# Side-chain replacements in a minibinder against a THUMP domain-containing protein

Our target is a THUMP domain-containing protein from the TACK group.

Target sequence: MWRLLVTTDVGKEQWTWWEILDTIFPYDANVYVRIFNRRGVLLVWSQLPGNQLMKLLMNRLTRAYKLVQFDDCCPARLRDIIFTAKRLVGGLRDISIESEVRGDYLGINEKELTDILIRELNCLGGEKKLMVEVVWDIVGLSLSSRSEGVLRTKRTG

Starting minibinder sequence: MEELKREIRRAEIRFTDRVNDLFLHIYKEGDPEDPETRAALEALAEELDTASEIFQKLLDAVDAAQ

Backbone model:
């Protein structure tokens, strides 16, 4: 299952890929890391739970900014995103939606996706966030602020 | 033209996945302390950069044909 999104310095995707494999391969020999060269992102597939991956990686990655743990994932198709989002929120309405759309595979932008999800989920806003990470043909979703691990912050630029 | 762009996107994803498979193969079968293994991984990363530029040029060409 796709467990994590990793954000890293653009141009350091291979370096981060290597660090992830070195860390995880002893625990999961079937780990797979999809690299999106020049996009500053990687996706991690593993049989290990996302929280265990977070624990193993938090102090091992030297170029990564952030780890985002997924509660669920789906193909980048609008109907699958809506279905999976509904399953995760379970009828809660006091939530806000945050979408990030990487690539143009889905065919709609972040604002369009957010607007659709607000309508389909009947969201009223709130402190709890549904985070939707579209990464080309894969979507990761999480319903918790604890899904993120920040390793580095981008400085003022 | 949108269908053609989607097919180019799918091709890019399939190619990227095959390159990622090859990265993993080199990692698993090579000696990570061997400079030749590291050089092979770096060379493959350069080829991935080149391919990414080619796919972008194809997408730009489709946009220009509209």
């Amino acid at each position: 299952m796709w467990r994590l999104l990793v954000t890293t310095d653009v141009g350091k995707e291979q370096w981060t890929w290597w660090e992830i494999l070195d860390t995880i391969f002893p625990y999961d020999a079937n780990v797979y890391v999809r690299i999106f060269n020049r996009r500053g992102v990687l996706l991690v597939w593993s049989q290990l739970p996302g929280n265990q991956l977070m624990k193993l990686l938090m102090n091992r990655l030297t170029r990564a900014y952030k780890l985002v743990q997924f509660d669920d994932c789906c193909p980048a198709r609008l109907r699958d995103i809506i279905f999976t989002a509904k399953r995760l929120v379970g009828g809660l309405r006091d939530i806000s939606i945050e979408s990030e759309v990487r690539g143009d595979y889905l065919g709609i932008n972040e604002k369009e996706l957010t607007d659709i999800l607000i309508r389909e989920l009947n969201c009223l806003g709130g402190e709890k966030k549904l985070m939707v990470e579209v990464v080309w043909d894969i979507v990761g979703l999480s319903l918790s602020s604890r899904s993120e691990g920040v390793l580095r912050t981008k400085r003022t630029g | 033209m949108e269908e053609l762009k989607r097919e180019i996107r799918r091709a890019e994803i399939r190619f990227t996945d095959r390159v990622n498979d090859l990265f993993l193969h080199i990692y698993k079968e090579g000696d990570p302390e061997d400079p030749e293994t590291r050089a092979a991984l770096e060379a493959l990363a350069e080829e991935l950069d080149t391919a990414s530029e080619i796919f972008q040029k194809l997408l730009d060409a489709v946009d220009a044909a509209q």

Every structure and binding outcome here is a computed prediction, and none has been measured.

## Y27E

The Y27E variant is predicted to show weaker binding than the parent, meaning the best design so far, which for now is the starting sequence.

Binder Y27, on helix 1, rests against the target's W17, L21 and F25 and hydrogen bonds to its D22. With glutamate, the binder has no reliable placement. We can infer that losing the ring leaves a hydrophobic patch uncovered, and that a negative charge is unwelcome near D22. We keep tyrosine.

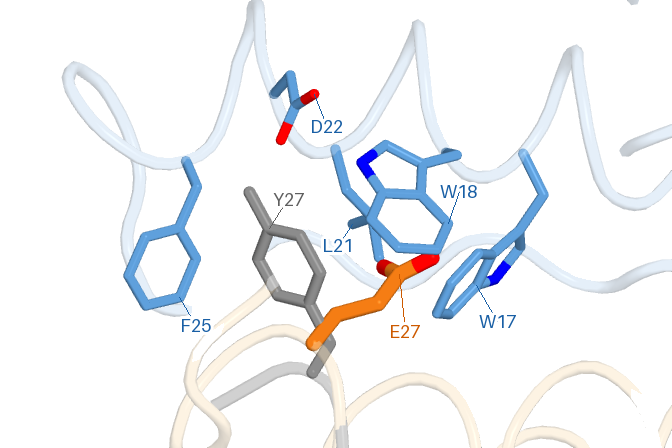
Y27E laid onto the parent's pose, with the old side chain in gray, the new one in orange, and target W17, W18, L21, D22 and F25 in blue. These views use one predicted model apiece and draw its polar contacts as dashes; the discussion ignores those that don't recur across predictions.

## L24M

The L24M variant is expected to bind the target more avidly than the parent.

Leucine at this helix 1 position touches only target L21. Methionine keeps that contact and also reaches target W17 and Y32. Its longer, flexible, sulfur-containing side chain suits aromatic neighbors, which may explain the gain. Elsewhere, some backbone hydrogen bonds come and go: binder K28 gains one to target V31, for example, while binder L41 loses one to target Q14. This variant becomes the parent.

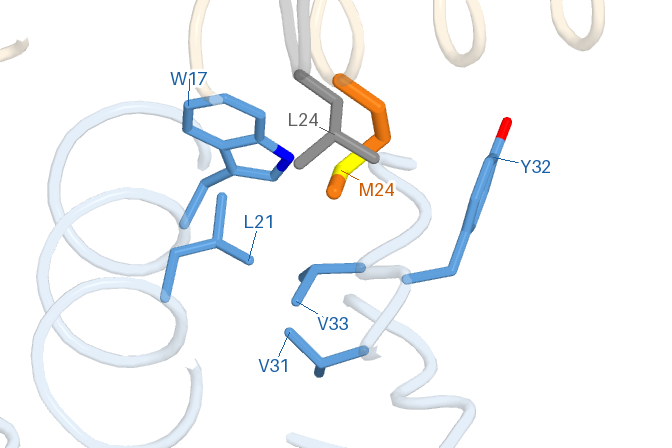
L24M with target W17, L21, V31, Y32 and V33.

## F23I and D49A

For F23I together with D49A, the prediction is weakened binding relative to the parent.

On helix 1, binder F23 contacts target Q14, W17 and I35, whereas isoleucine reaches only W17. On helix 2, alanine at 49 touches target N37 and R38 but cannot make the aspartate's hydrogen bond to N37. Binder L48 loses contact with N37 too. Either replacement could be responsible, and we take neither forward.

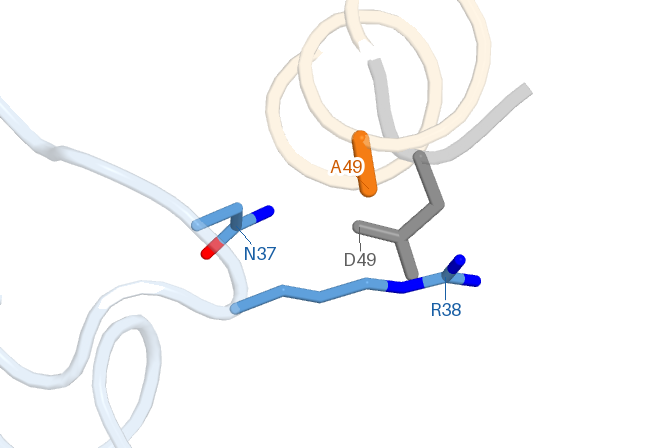
D49A with target N37 and R38.

## K57R

The binder with K57R is predicted to bind about as avidly as the parent.

Neither lysine nor arginine at this helix 2 position makes lasting contact with the target. Trading one positive side chain for another here seems to matter little, and the parent keeps K57.

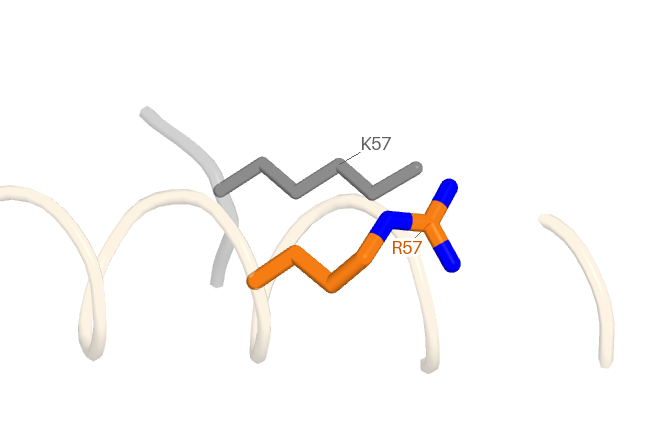
K57R, with no target residue near enough to be drawn.

## N20Y and D21Q

With N20Y and D21Q, predicted affinity sinks far below the parent's.

Look at what these helix 1 residues do in the parent. N20 lies against target Y32 and R34 and hydrogen bonds to the backbone of target I35, while D21 hydrogen bonds to Y32. Both hold the helix against a target strand. The variant has no dependable bound structure. Larger side chains may disturb this close fit, but we cannot separate their effects, and we drop both.

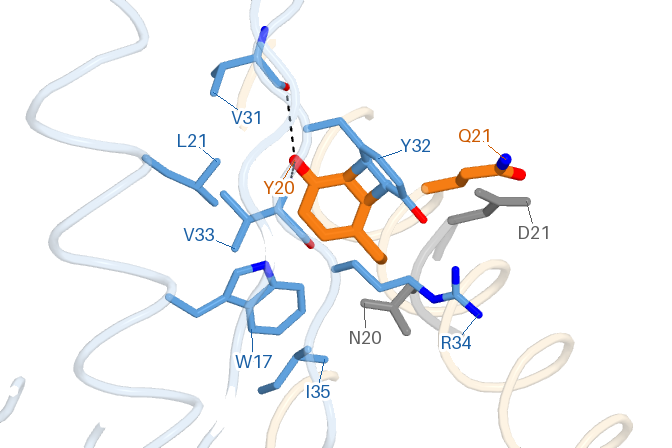
N20Y and D21Q with target W17, L21 and the stretch from V31 to I35.

## F23P

Computationally, the binder carrying F23P compares very unfavorably with the parent.

The ring that meets target Q14, W17 and I35 is gone, and no convincing complex emerges. Proline also lacks the backbone amide hydrogen that a helix relies on, so the damage may extend to helix 1 itself. Phenylalanine stays.

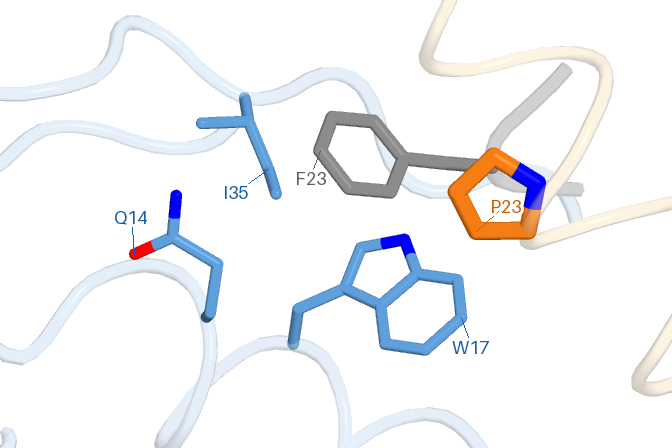
F23P with target Q14, W17 and I35.

## N20W

The N20W variant is predicted to show much weaker binding than the parent.

Here position 20 changes alone, and that is enough to leave the binder's placement uncertain. Asparagine sits close enough to the target strand to bond with the backbone of I35. A bulky indole probably cannot fit that space or reproduce that bond, so we retain N20.

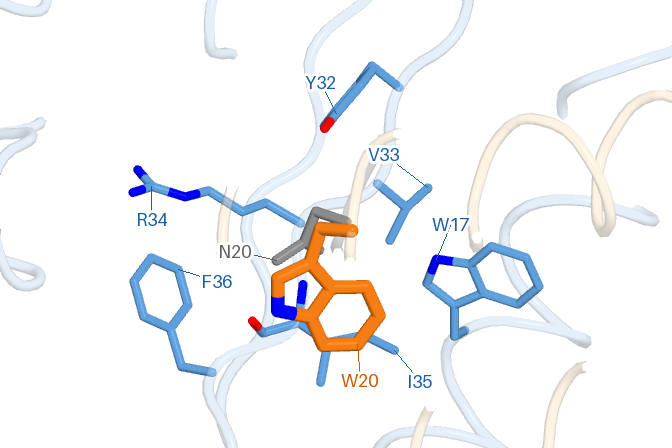
N20W laid onto the parent's pose, with target W17 and Y32 through F36.

## Y27V

The Y27V variant is expected to bind less avidly than the parent.

In this parent, Y27 spans target W17, W18, L21 and F25 and hydrogen bonds to D22. Valine only grazes W17. Contacts shift elsewhere, including a new salt bridge from binder E12 to target R39, but they apparently do not compensate. Valine seems too short to cover the patch, and we set it aside.

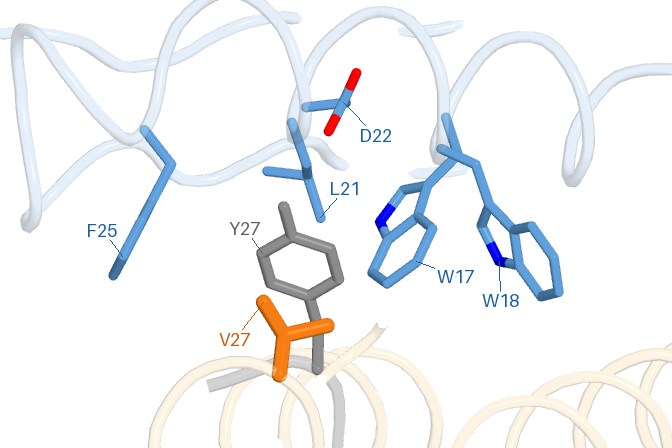
Y27V with target W17, W18, L21, D22 and F25.

## Y27L

For Y27L, the prediction is greatly weakened binding relative to the parent.

You might expect leucine to recover some of tyrosine's contacts with target W17, W18, L21 and F25, yet this variant cannot be placed with confidence. Hydrophobicity alone appears insufficient: the site probably rewards the ring, the hydroxyl's bond to target D22, or both. The contacts do not explain why leucine fares worse than valine. Y27 remains.

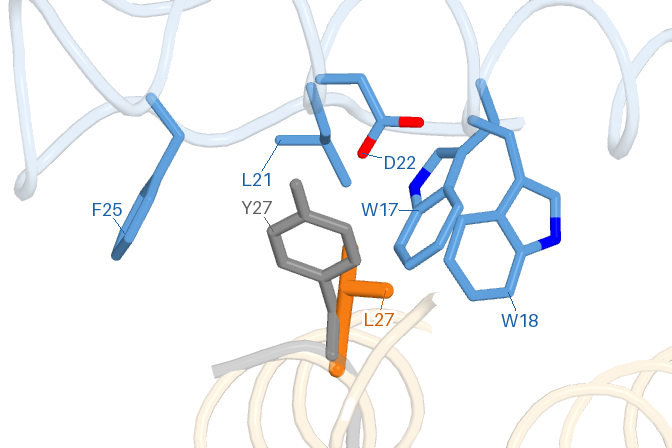
Y27L superimposed on the parent's pose, with target W17, W18, L21, D22 and F25.

## N20E

The binder with N20E is predicted to bind far less avidly than the parent.

Asparagine's amide can both donate and accept hydrogen bonds, which is useful beside the backbone of target I35. Glutamate is longer, charged and only an acceptor, and it yields no trustworthy complex. Since it is much smaller than tryptophan, the inference is that this site is particular about chemistry as well as size. The parent is unchanged.

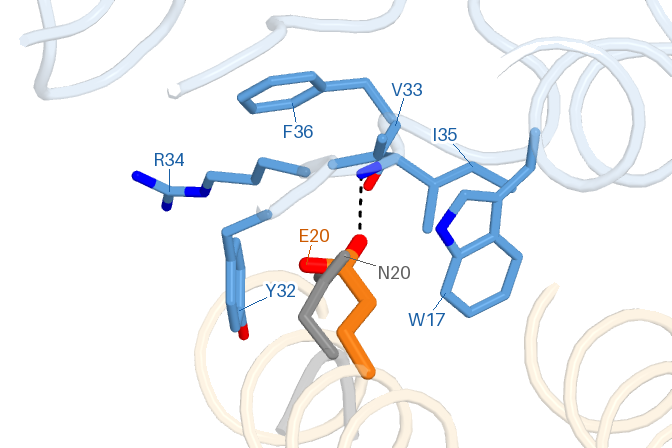
N20E with target W17 and Y32 through F36.

## Y27Q and L48S

With Y27Q and L48S, computed affinity falls far below the parent's.

Glutamine removes the ring that covers the target's hydrophobic patch, and serine shortens the helix 2 side chain that leans on target N37. The resulting binding mode is unresolved. The other replacements at 27 make Y27Q a reasonable suspect, but L48S could contribute too. We keep neither.

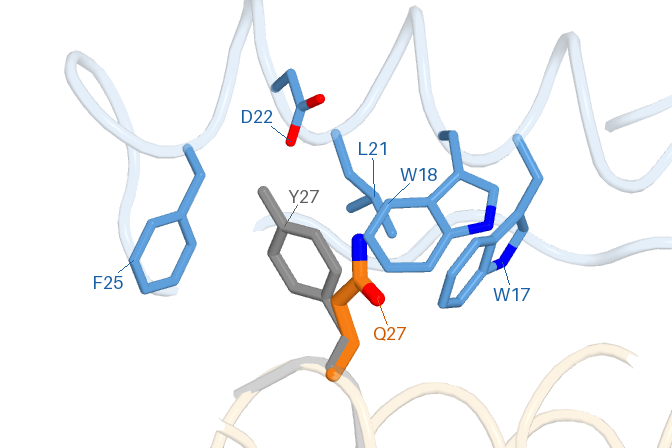
Y27Q laid onto the parent's pose, with target W17, W18, L21, D22 and F25.

## F23W and K28D

Computationally, the binder carrying F23W and K28D binds much less favorably than the parent.

Tryptophan may be too large for the space F23 occupies among target Q14, W17 and I35. Binder K28 lies along target F25 and hydrogen bonds to the backbone of A29 and V31, and aspartate has neither its reach nor its donor group. Without a reliable structure for the variant, both explanations remain open. Both replacements are left behind.

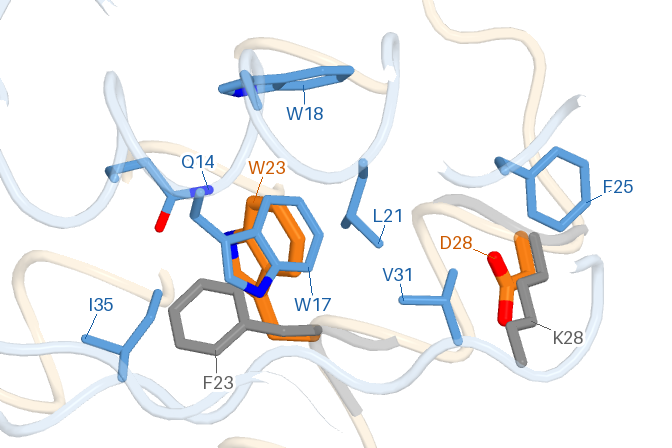
F23W and K28D laid onto the parent's pose, with target residues including Q14, W17, F25, V31 and I35.

## N20E and P32F

The variant with N20E and P32F is predicted to show far weaker binding than the parent.

Along with the asparagine that bonds to target I35, we lose a binder loop proline that touches target W18. No clear binding arrangement results. N20E alone already brings a large predicted loss, so we learn little about P32F except that it offers no rescue. The parent stands.

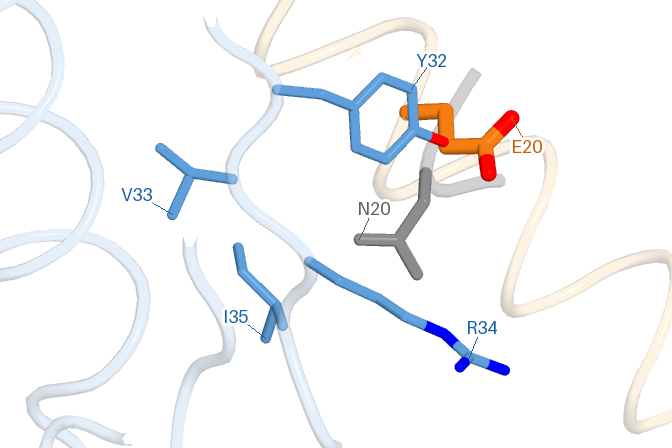
N20E superimposed on the parent's pose, with target Y32, V33, R34 and I35.

## N20E and D21E

The variant with N20E and D21E is expected to bind much less avidly than the parent.

D21E preserves the charge but lengthens the side chain that bonds to target Y32, while N20E again removes the amide beside the target strand. The modelled complex is unreliable. Because N20E could account for this by itself, we cannot judge D21E, and neither goes forward.

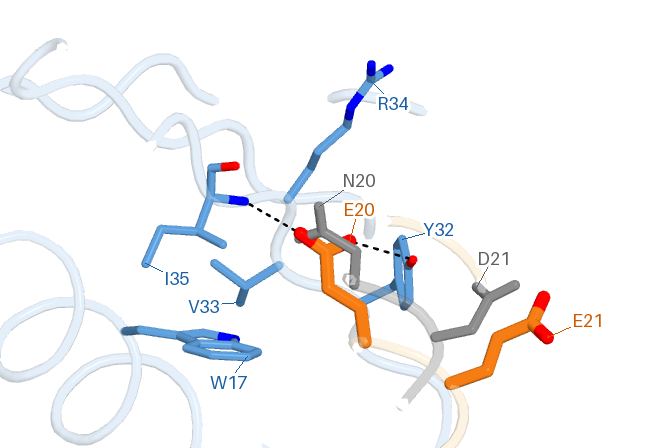
N20E and D21E with target W17, Y32, V33, R34 and I35.

## D49N

For D49N, the prediction is greatly improved binding relative to the parent.

Aspartate on helix 2 hydrogen bonds to target N37 and touches R38. Asparagine gives up the R38 contact but bonds to both N37 and target Q14. Its amide adds a donor with almost no change in size, plausibly letting it link a target loop and a target helix.

The interface adjusts elsewhere too. Binder E12 gains a salt bridge to target R39, binder I13 shifts from target Y105 to F36, and binder N20 trades packing against target Y32 for a hydrogen bond to W17. Binder D17 also no longer sits near the like charge of target D137. These shifts may share in the gain. The new parent carries L24M and D49N.

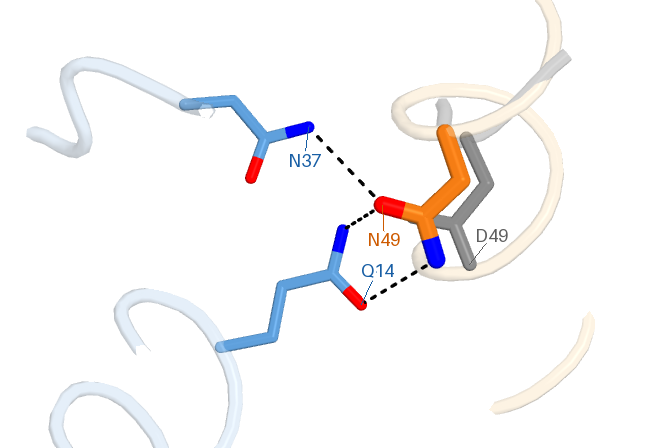
D49N with target Q14 and N37, the previous binder laid onto the new pose.

## R9E and A45N

With R9E and A45N, predicted affinity rises above the parent's.

Binder R9, on helix 1, forms a salt bridge with target D104, so reversing its charge looks costly. Yet glutamate nestles against target G103, D104 and W136, and hydrogen bonds to W136 and to the backbone of D104 and Y105. Those bonds may outweigh the repulsion from D104.

On helix 2, A45's backbone hydrogen bond to target Q14 gives way to packing by N45, while the backbone of binder L41 picks up a bond to Q14. Binder D17 is again near target D137. We cannot credit either replacement alone, and both enter the parent.

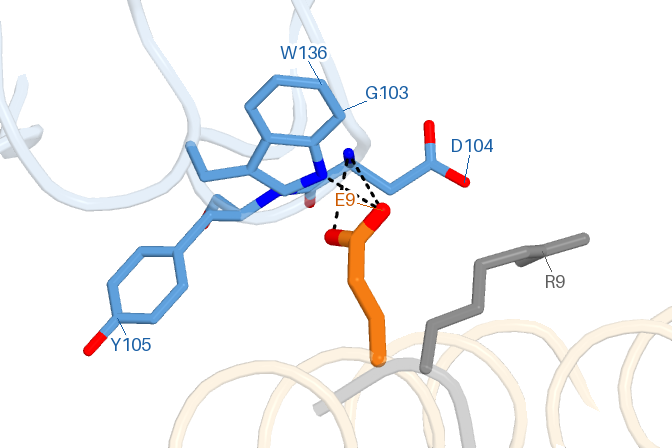
R9E with target G103, D104, Y105 and W136.

## I13D

Computationally, the binder carrying I13D compares unfavorably with the parent.

Isoleucine on helix 1 rests on target W136. Aspartate exchanges that contact for a hydrogen bond to target Y105. Although binder F23 regains contact with target Q14, binder E9 loses its packing on target G103 and D104 and its bond to the D104 backbone. Another carboxylate in this acidic neighborhood probably unsettles E9 while sacrificing hydrophobic contact. We keep I13.

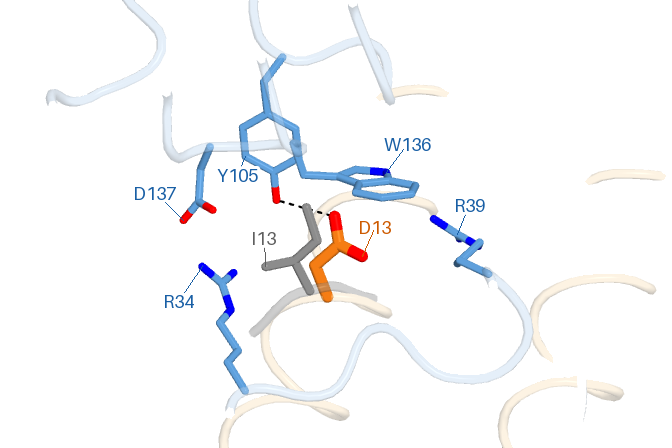
I13D with target R34, R39, Y105, W136 and D137.

## R9E, L24M, A45N and D49N together

The best design of the series carries these four replacements. It is predicted to bind far better than the starting design, and its interface is modelled with confidence.

Final sequence: MEELKREIERAEIRFTDRVNDLFMHIYKEGDPEDPETRAALEALNEELNTASEIFQKLLDAVDAAQ

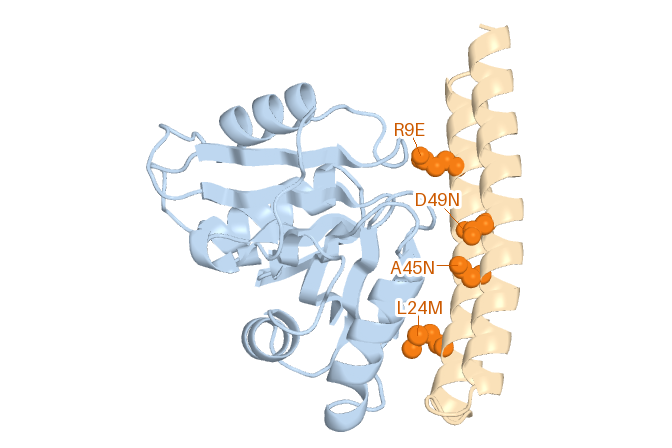
The whole final complex, with the target in pale blue, the binder in pale orange, and side chains that differ from the start as orange spheres.

So what does this target want from a binder? Over its helical patch of W17, W18, L21 and F25, the predictions favor broad hydrophobic coverage from binder F23, M24 and Y27, with the tyrosine also bonding to target D22. Binder K28 borders that patch and reaches the target backbone.

Along the target strand from Y32 to I35, they favor compact polar side chains, above all asparagine at binder position 20, with D21 beside it. On helix 2, they favor a neutral amide at 49 that bonds to target N37. Near target W136, they favor hydrophobic isoleucine at binder position 13 and a glutamate at 9 that bonds to the target's loop backbone, although that glutamate is tested only alongside N45.

The predictions argue against bulky or acidic side chains at binder position 20, smaller nonaromatic ones at 27, proline at 23 and aspartate at 13. Overall, they favor a binder that covers the aromatic patch fully and matches its polar side chains closely to the target's hydrogen-bonding groups.